Shaping a nanobody for a DUF4625 domain-containing protein

A glutamate set among histidines marks the site considered here, a surface made mostly of β-strands on a DUF4625 domain-containing protein from Chitinophagaceae. The binder is a nanobody with three variable loops, CDR1, CDR2 and CDR3. Every structure and binding effect described here is computed, and none is measured.

Target sequence: MKSFLFLLACVVMVSCSEKENNDKEAPVVTLSSPTNNQVVSPGELRVKGMVTDNSYISQIHVEVHNAANAEVLHVHIHPTSKSYALDQPVMLQAGVKYKIKVIVDDPSANTTIAQVDISCN

Starting nanobody: EVQLVESGGGLVQAGGSLRLSCAASGSTSPPYLQRWYRQAPGKQRELVASIYSSGRTEYVDSVKGRFTISRDNAENTLYLQMNSLKPEDTAVYYCWDLRWDDSGGQYWGQGTQVTVSS

Co-folded model of the target and the binder:
């Protein structure tokens, strides 16, 4: 008589498909000025906010475009810290609408974007 | 919703060339910022190249002069021309797209493998 137990293969092949990833959090960007849909006066506007990261901030881009998507400002900042107080001037023309983006990268290629739209009288 | 699909990867000898494409669907407006990233086994994903809506481009030092990022807005397609390939360029290449239309976020492709043999 045969005895037959073939044990089974465990199907346990559990996947090692865990997404190994960096545990670092993405940067945090908080704009304090201007606010979305704000109407501002012509002349100098200061784009203000705070950027933080739990390791350090690799780079910050401040981009301002008009309604035709023409570039009005492109500034590239390389902080060497875990926090950066953003205070970026930009010159605005009356009657123009603008889009402002602050794009922040950390060393792990995490990217955070803050965006506001404004109108200039 | 934007979807990104990469193509053009494969096996190539060192010194050879490949052109990667990233077709976008789900939006007709041009993207604000587009990038190629790559990730070799056991390494962090790294930025390779960026192209801004202005047409400005930026590259990591290790690919300057060898890789060219470009786009065709009529075809809604991002490209990476890779010349003078080296074994250390072996990685999965991902396209990345930033739009601020309805979800306010970043979009990633699924990746295409590039393998450079010595």
């Amino acid at each position: 008589m045969k005895s037959f137990l073939f044990l089974l293969a465990c199907v346990v092949m559990v996947s090692c498909s865990e997404k190994e990833n960096n545990d670092k959090e993405a940067p945090v960007v908080t704009l304090s000025s201007p606010t979305n849909n704000q109407v501002v006066s012509p002349g100098e506007l200061r784009v203000k906010g705070m950027v933080t990261d739990n390791s350090y901030i690799s780079q910050i881009h401040v981009e301002v475009h008009n309604a035709a998507n023409a570039e009005v400002l492109h500034v590239h900042i390389h902080p060497t810290s875990k926090s950066y107080a953003l205070d970026q001037p930009v010159m605005l023309q009356a009657g123009v609408k603008y889009k402002i983006k602050v794009i922040v990268d950390d060393p792990s290629a995490n990217t955070t974007i803050a965006q506001v739209d404004i109108s200039c009288n | 919703e934007v979807q990104l699909v990469e193509s053009g990867g494969g096996l190539v000898q060192a010194g050879g060339s490949l052109r990667l494409s990233c077709a976008a669907s789900g939006s007709t407006s041009p993207p604000y910022l587009q990038r190629w990233y790559r990730q070799a086994p056991g390494k962090q994903r790294e930025l390779v190249a960026s192209i801004y809506s202005s047409g400005r481009t930026e590259y990591v030092d290790s690919v300057k002069g060898r890789f060219t990022i470009s786009r065709d807005n009529a075809e809604n397609t991002l490209y990476l021309q890779m010349n003078s390939l080296k074994p250390e360029d072996t990685a999965v290449y991902y396209c990345w797209d930033l739009r601020w239309d309805d979800s306010g976020g970043q979009y990633w492709g699924q990746g295409t493998q590039v393998t450079v043999s010595s």

Residues are numbered sequentially along each chain, without an antibody numbering scheme. Each trial swaps one or two nanobody residues in the running best. At first that is the starting design, which has no reliably predicted position on the target.

Trial 1. As a result of histidine in place of Tyr52 in CDR2 and phenylalanine in place of Leu98 in CDR3, predicted affinity decreases. Neither version settles convincingly on the target, so there are no contacts to explain the loss or assign it to either swap. Both are dropped.

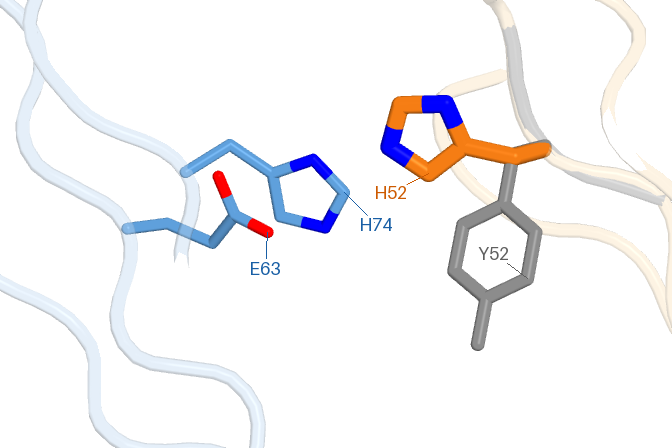
Histidine in place of Tyr52 near target Glu63 and His74, with the old side chain overlaid in gray, the new one in orange and target residues in blue. Each close-up shows one of several predicted models, with close polar atoms joined by dashes; the text goes by what most predictions agree on, which may be fewer bonds.

Trial 2. Predicted binding after lysine in place of Ser54 in CDR2 and glutamate in place of Gln106 in CDR3: reduced, tentatively. Each swap puts a charge at a neutral position, but with the binder's placement still uncertain, the cause is unknown. The starting design stays.

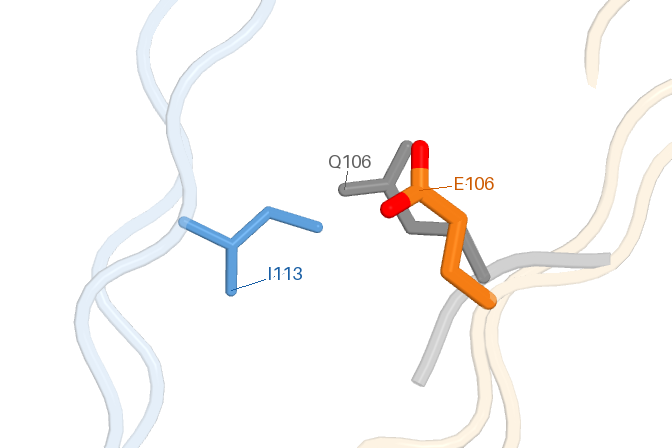
Glutamate in place of Gln106, shown with target Ile113.

Trial 3. Modeling suggests that, with lysine in place of Arg56 in CDR2, the binder loses affinity. Lysine keeps the positive charge but lacks arginine's flat, hydrogen-bonding tip. Without a dependable model of either complex, it is unclear whether that matters. Arg56 stays.

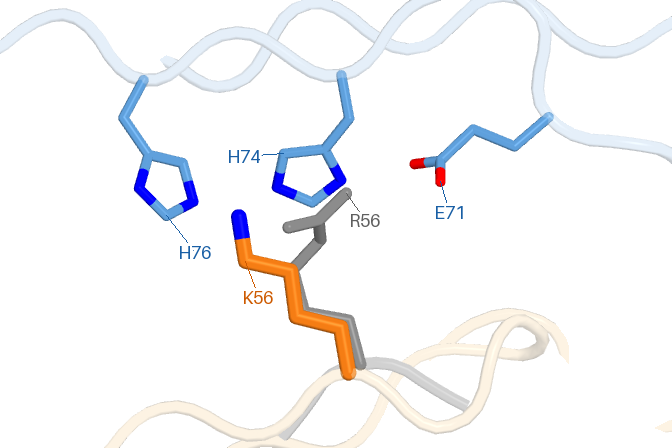
Lysine in place of Arg56, shown with target Glu71, His74 and His76.

Trial 4. For this binder, tyrosine in place of Leu33 in CDR1 is predicted to help binding. A well-defined complex now appears, in which the tyrosine hydrogen-bonds to target His61 and rests against target Ile103. A greasy ring with a polar tip plausibly suits this border between nonpolar and polar surface. Tyr33 joins the running best.

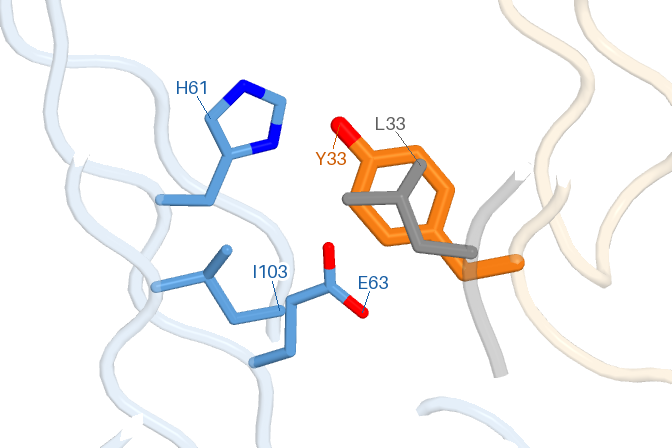
Tyrosine in place of Leu33, shown with target His61, Glu63 and Ile103.

Trial 5. As a result of phenylalanine in place of Leu98, this time alone, predicted affinity decreases sharply. The leucine nestles against target Ile113, whereas the variant has no trustworthy placement at all. Both side chains are hydrophobic, so the likely problem is fitting a larger, rigid ring. Leu98 stays.

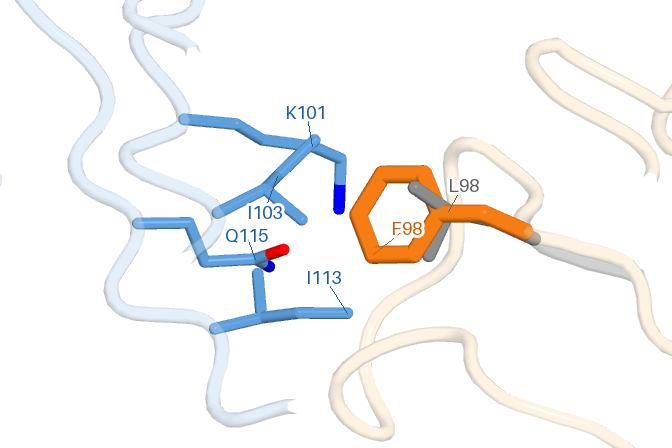
Phenylalanine in place of Leu98, overlaid near target Lys101, Ile103, Ile113 and Gln115.

Trial 6. Predicted binding after asparagine in place of Arg56: about unchanged, tentatively. The arginine hydrogen-bonds to target His74, while the shorter asparagine makes no lasting contact. Elsewhere, binder Tyr32 meets target Glu63 and binder Gln106 meets target Thr111, which may offset the loss. The swap is not kept.

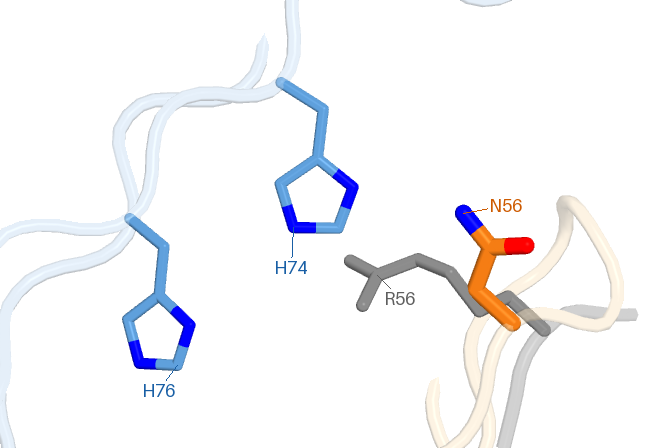
Asparagine in place of Arg56, shown with target His74 and His76.

Trial 7. Modeling suggests that, with histidine in place of Arg56 and aspartate in place of Trp100 in CDR3, the binder loses much of its affinity. Beforehand, Arg56 bonds to target His74, and Trp100 lies against target His65, Lys99 and Lys101. Afterward, no convincing complex forms. Losing the broad ring is a plausible cause, though the two swaps cannot be separated. Both are dropped.

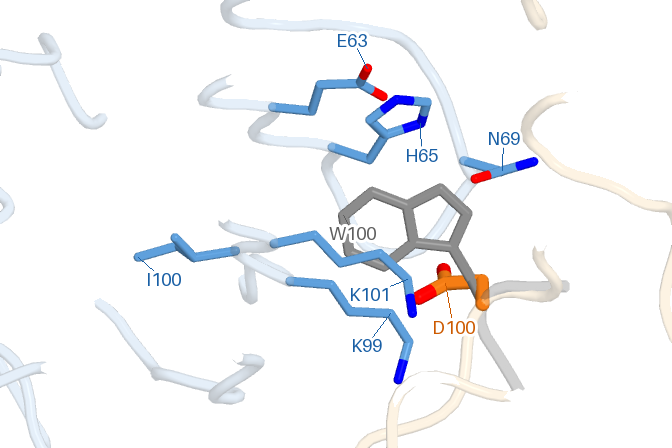
Aspartate in place of Trp100, overlaid near target His65, Lys99 and Lys101.

Trial 8. For this binder, tryptophan in place of Tyr52 is predicted to help binding greatly. The tyrosine touches target His61 and His74, and the tryptophan keeps both while extending to target Glu63. Its double ring probably covers this histidine-rich surface more fully. The gain comes even though binder Arg56 loses its hydrogen bond to target His74. Trp52 is carried forward.

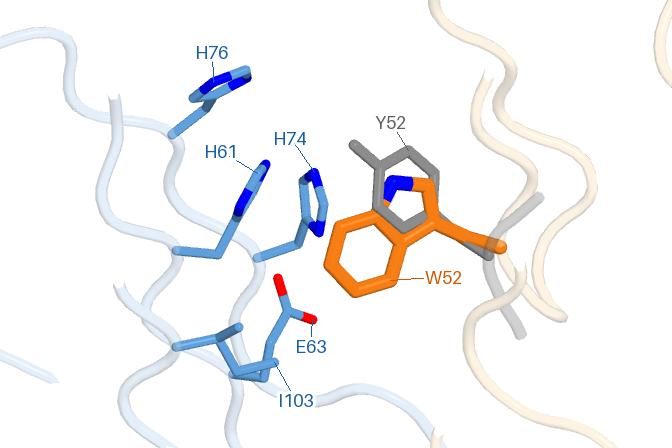
Tryptophan in place of Tyr52, shown with target His61, Glu63 and His74.

Trial 9. As a result of phenylalanine in place of Trp100, predicted affinity holds. The tryptophan spreads over target Glu63, Val64, His65, Lys99 and Lys101, while the smaller ring sits against target His65 and Asn69. Binder Asp101 gains a salt bridge, a pairing of opposite charges, with target Lys99, perhaps making up for the lost coverage. The running best is unchanged.

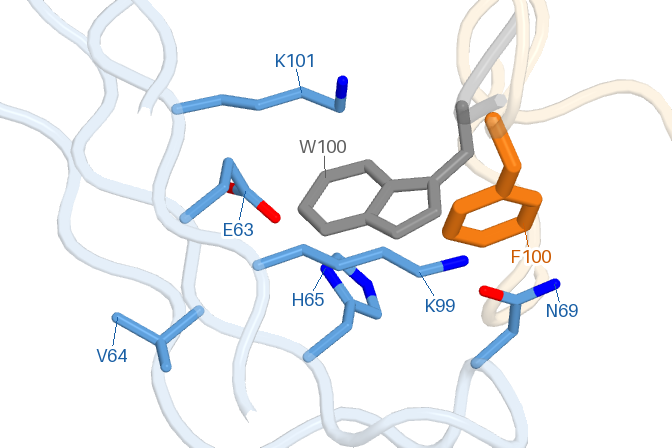
Phenylalanine in place of Trp100, shown with target Glu63, His65, Asn69, Lys99 and Lys101.

Trial 10. Predicted binding after phenylalanine in place of Trp100 together with lysine in place of Gly105, also in CDR3: improved. Phe100 again meets target His65 and Asn69, and the Asp101 salt bridge returns. The backbone of Phe100 now also hydrogen-bonds to target Lys101, and binder Gln106 leans on target Thr111 and Ile113.

Since phenylalanine alone is neutral, the lysine appears to make the difference in this pairing. Like the glycine, it has no stable contact with the target, so it may act indirectly by shaping the loop. Both swaps enter the running best.

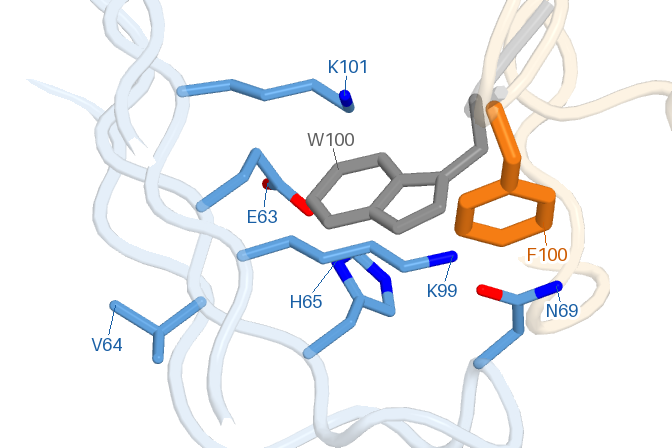
Phenylalanine in place of Trp100 in the double swap, shown with target His65, Asn69, Lys99 and Lys101.

Trial 11. Modeling suggests that, with tryptophan in place of Leu98, the binder loses much of its affinity. The leucine's contact with target Ile113 gives way to a complex too uncertain to interpret. Together with the phenylalanine result, this implies little room for an aromatic ring here. Leu98 stays.

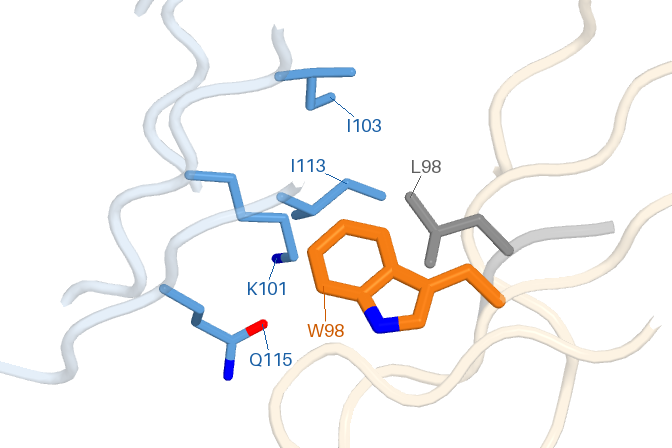
Tryptophan in place of Leu98, shown with target Lys101, Ile103, Ile113 and Gln115.

Trial 12. For this binder, aspartate in place of Tyr33 is predicted to hinder binding severely. A ring resting on target Ile103 becomes a negative charge close to the negative target Glu63. Binder Tyr32 and Trp52 also lose hold of target Ile103. Repulsion and lost hydrophobic contact probably compound each other. Tyr33 stays.

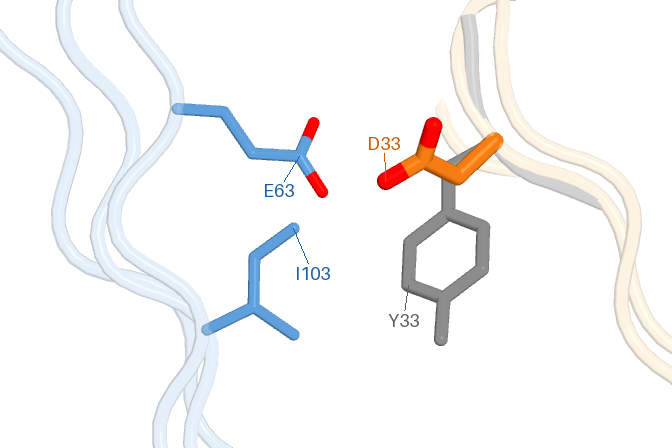
Aspartate in place of Tyr33, overlaid near target Glu63 and Ile103.

Trial 13. As a result of asparagine in place of Trp52 and tyrosine in place of Ser54, predicted affinity decreases sharply. The tryptophan covers target His61, Glu63, His74 and Ile103, whereas asparagine only brushes target Glu63, Glu71 and His74. Tyr54 lies against target Ala70 and Glu71, more contact than the serine makes. Binder Tyr33 also gains target Glu63, and binder Trp96 gains target Thr111. These additions apparently cannot replace the large ring, although neither swap is tested alone. Both are dropped.

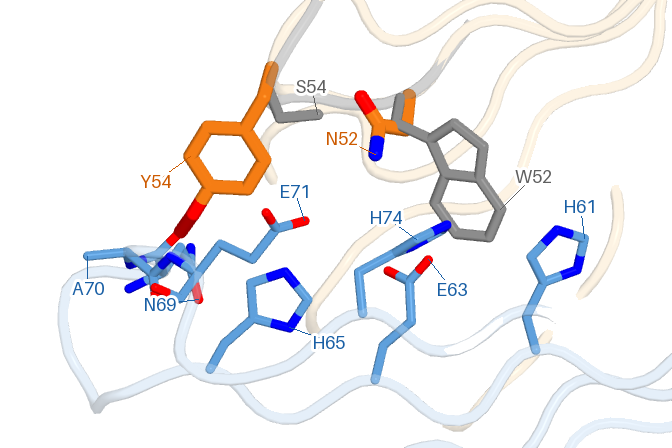
Asparagine in place of Trp52 and tyrosine in place of Ser54, shown with target His61, Glu63, Ala70, Glu71 and His74.

Trial 14. Predicted binding after alanine in place of Arg56: reduced. In the running best, the arginine forms a salt bridge with target Glu71 and lies against target His74, hydrogen-bonding to it. Alanine is too short and nonpolar to do the same. Asparagine is tolerated in an earlier design without that salt bridge, so the arginine's value probably depends on its surroundings. Arg56 stays.

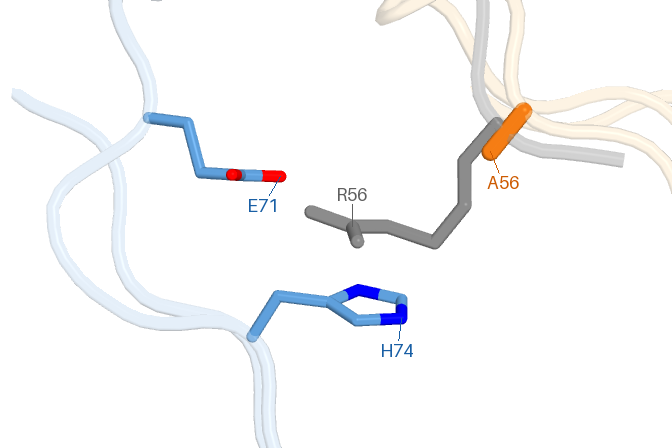
Alanine in place of Arg56, shown with target Glu71 and His74.

Trial 15. Modeling suggests that, with serine in place of Glu58 in CDR2, the binder retains its affinity. The glutamate hydrogen-bonds to target His61 and His76, and serine holds neither. Those bonds may add little overall, since polar groups give up bonds to water to form them. With no clear gain, Glu58 stays.

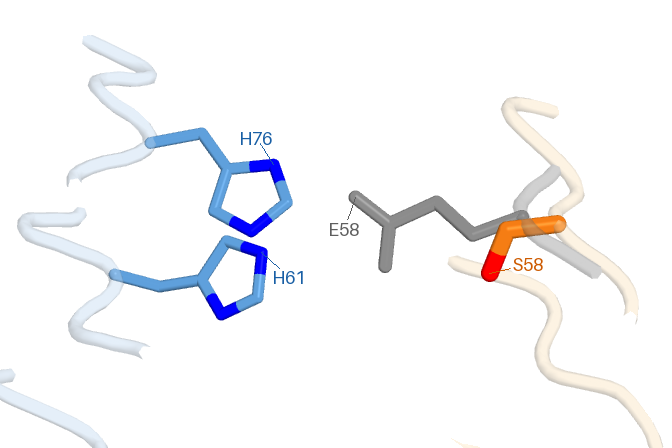
Serine in place of Glu58, shown with target His61 and His76.

Trial 16. For this binder, asparagine in place of Ser54 is predicted to hinder binding. The serine only grazes target Glu71, while the asparagine hydrogen-bonds to it. The contacts do not explain the loss, a reminder that an extra hydrogen bond need not improve a design. Ser54 stays.

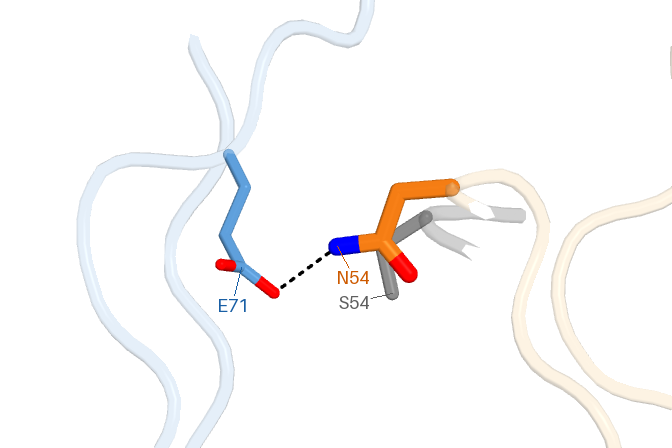
Asparagine in place of Ser54, shown with target Glu71.

Trial 17. As a result of tyrosine in place of Trp52, restoring the original residue, predicted affinity decreases sharply. Tyrosine keeps target His61 and His74 but gives up target Glu63 and Ile103. Binder Tyr33 picks up target His61 and Glu63 without rescuing the design. This mirrors trial 8 and suggests that the ring's breadth matters. Trp52 stays.

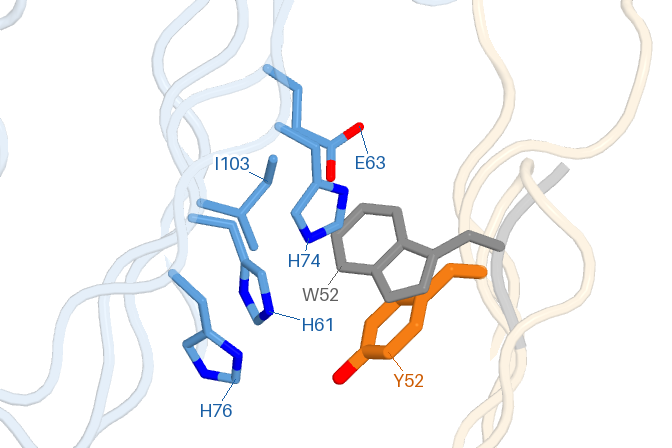
Tyrosine in place of Trp52, shown with target His61, Glu63, His74 and Ile103.

Trial 18. Predicted binding after leucine in place of Phe100: greatly reduced. Leucine touches target Asn69 and Lys101, but loses target His65 and the backbone hydrogen bond. Binder Trp52 gains a hydrogen bond to target Glu63, yet it and Tyr32 both slip off target Ile103. Phenylalanine and tryptophan each reach target His65, so a flat ring seems to suit this spot better than a branched chain. Phe100 stays.

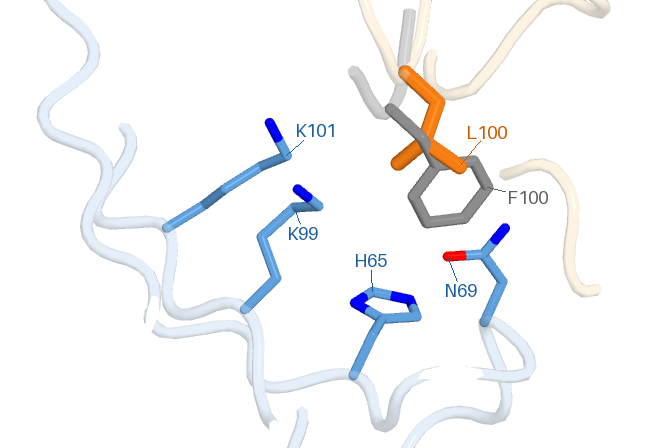
Leucine in place of Phe100, shown with target His65, Asn69, Lys99 and Lys101.

Trial 19. Modeling suggests that, with isoleucine in place of Tyr32 in CDR1, the binder loses much of its affinity. The tyrosine hydrogen-bonds to target Glu63 and lies against it and target His65, Lys101 and Ile103. Isoleucine keeps only target Lys101, probably because it lacks both the reach and the hydroxyl. A new contact between binder Phe100 and target Lys99 does not compensate. Tyr32 stays.

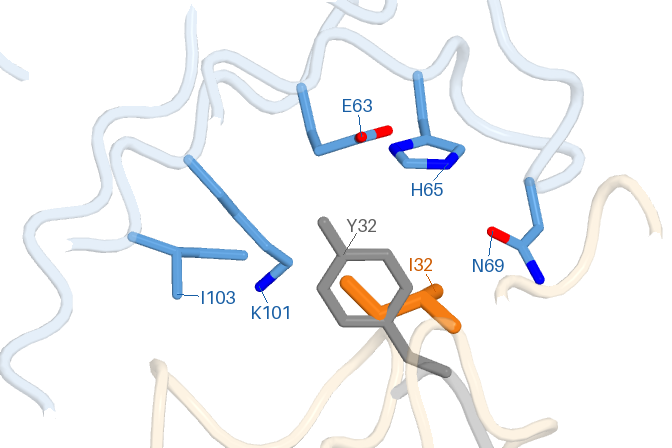
Isoleucine in place of Tyr32, shown with target Glu63, His65, Lys101 and Ile103.

The best design overall comes from trial 10 and carries Tyr33, Trp52, Phe100 and Lys105. It is predicted to bind far better than the start, with a confidently modeled interface.

Final nanobody: EVQLVESGGGLVQAGGSLRLSCAASGSTSPPYYQRWYRQAPGKQRELVASIWSSGRTEYVDSVKGRFTISRDNAENTLYLQMNSLKPEDTAVYYCWDLRFDDSGKQYWGQGTQVTVSS

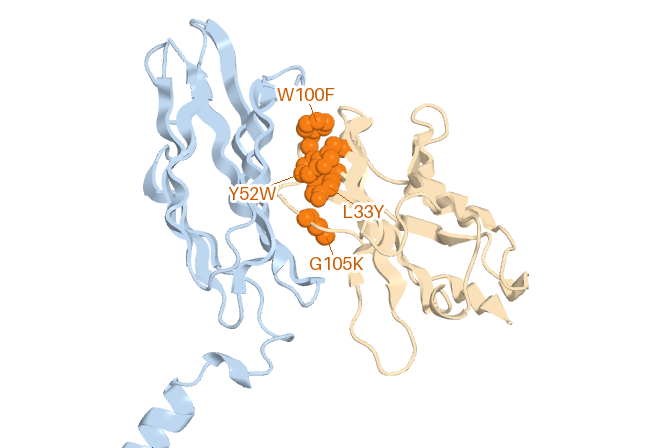
The whole final complex, with the target in pale blue, the binder in pale orange and the side chains that differ from the start as orange spheres.

The predictions favor a binder that lays aromatic rings across the target's histidines, Glu63 and Ile103. They call for tyrosines at binder positions 32 and 33, tryptophan at 52, and phenylalanine or tryptophan at 100, against target His65. Position 98 favors a compact leucine beside target Ile113. Lysine at 105 appears to help indirectly when paired with Phe100.

Polar contacts surround this core. Binder Arg56 is favored beside target Glu71 and His74, while Glu58 appears replaceable. The final model also pairs binder Arg35 with target Asp105 and binder Asp101 with target Lys99, and sets binder Gln106 against target Thr111 and Ile113, though no trial isolates these contacts.

The predictions argue against a negative charge at binder position 33, aromatic bulk at 98, a smaller side chain at 52, and branched aliphatic replacements for the rings at 32 and 100. At position 54, none of the larger residues tried appears in a better design, so they favor keeping the serine.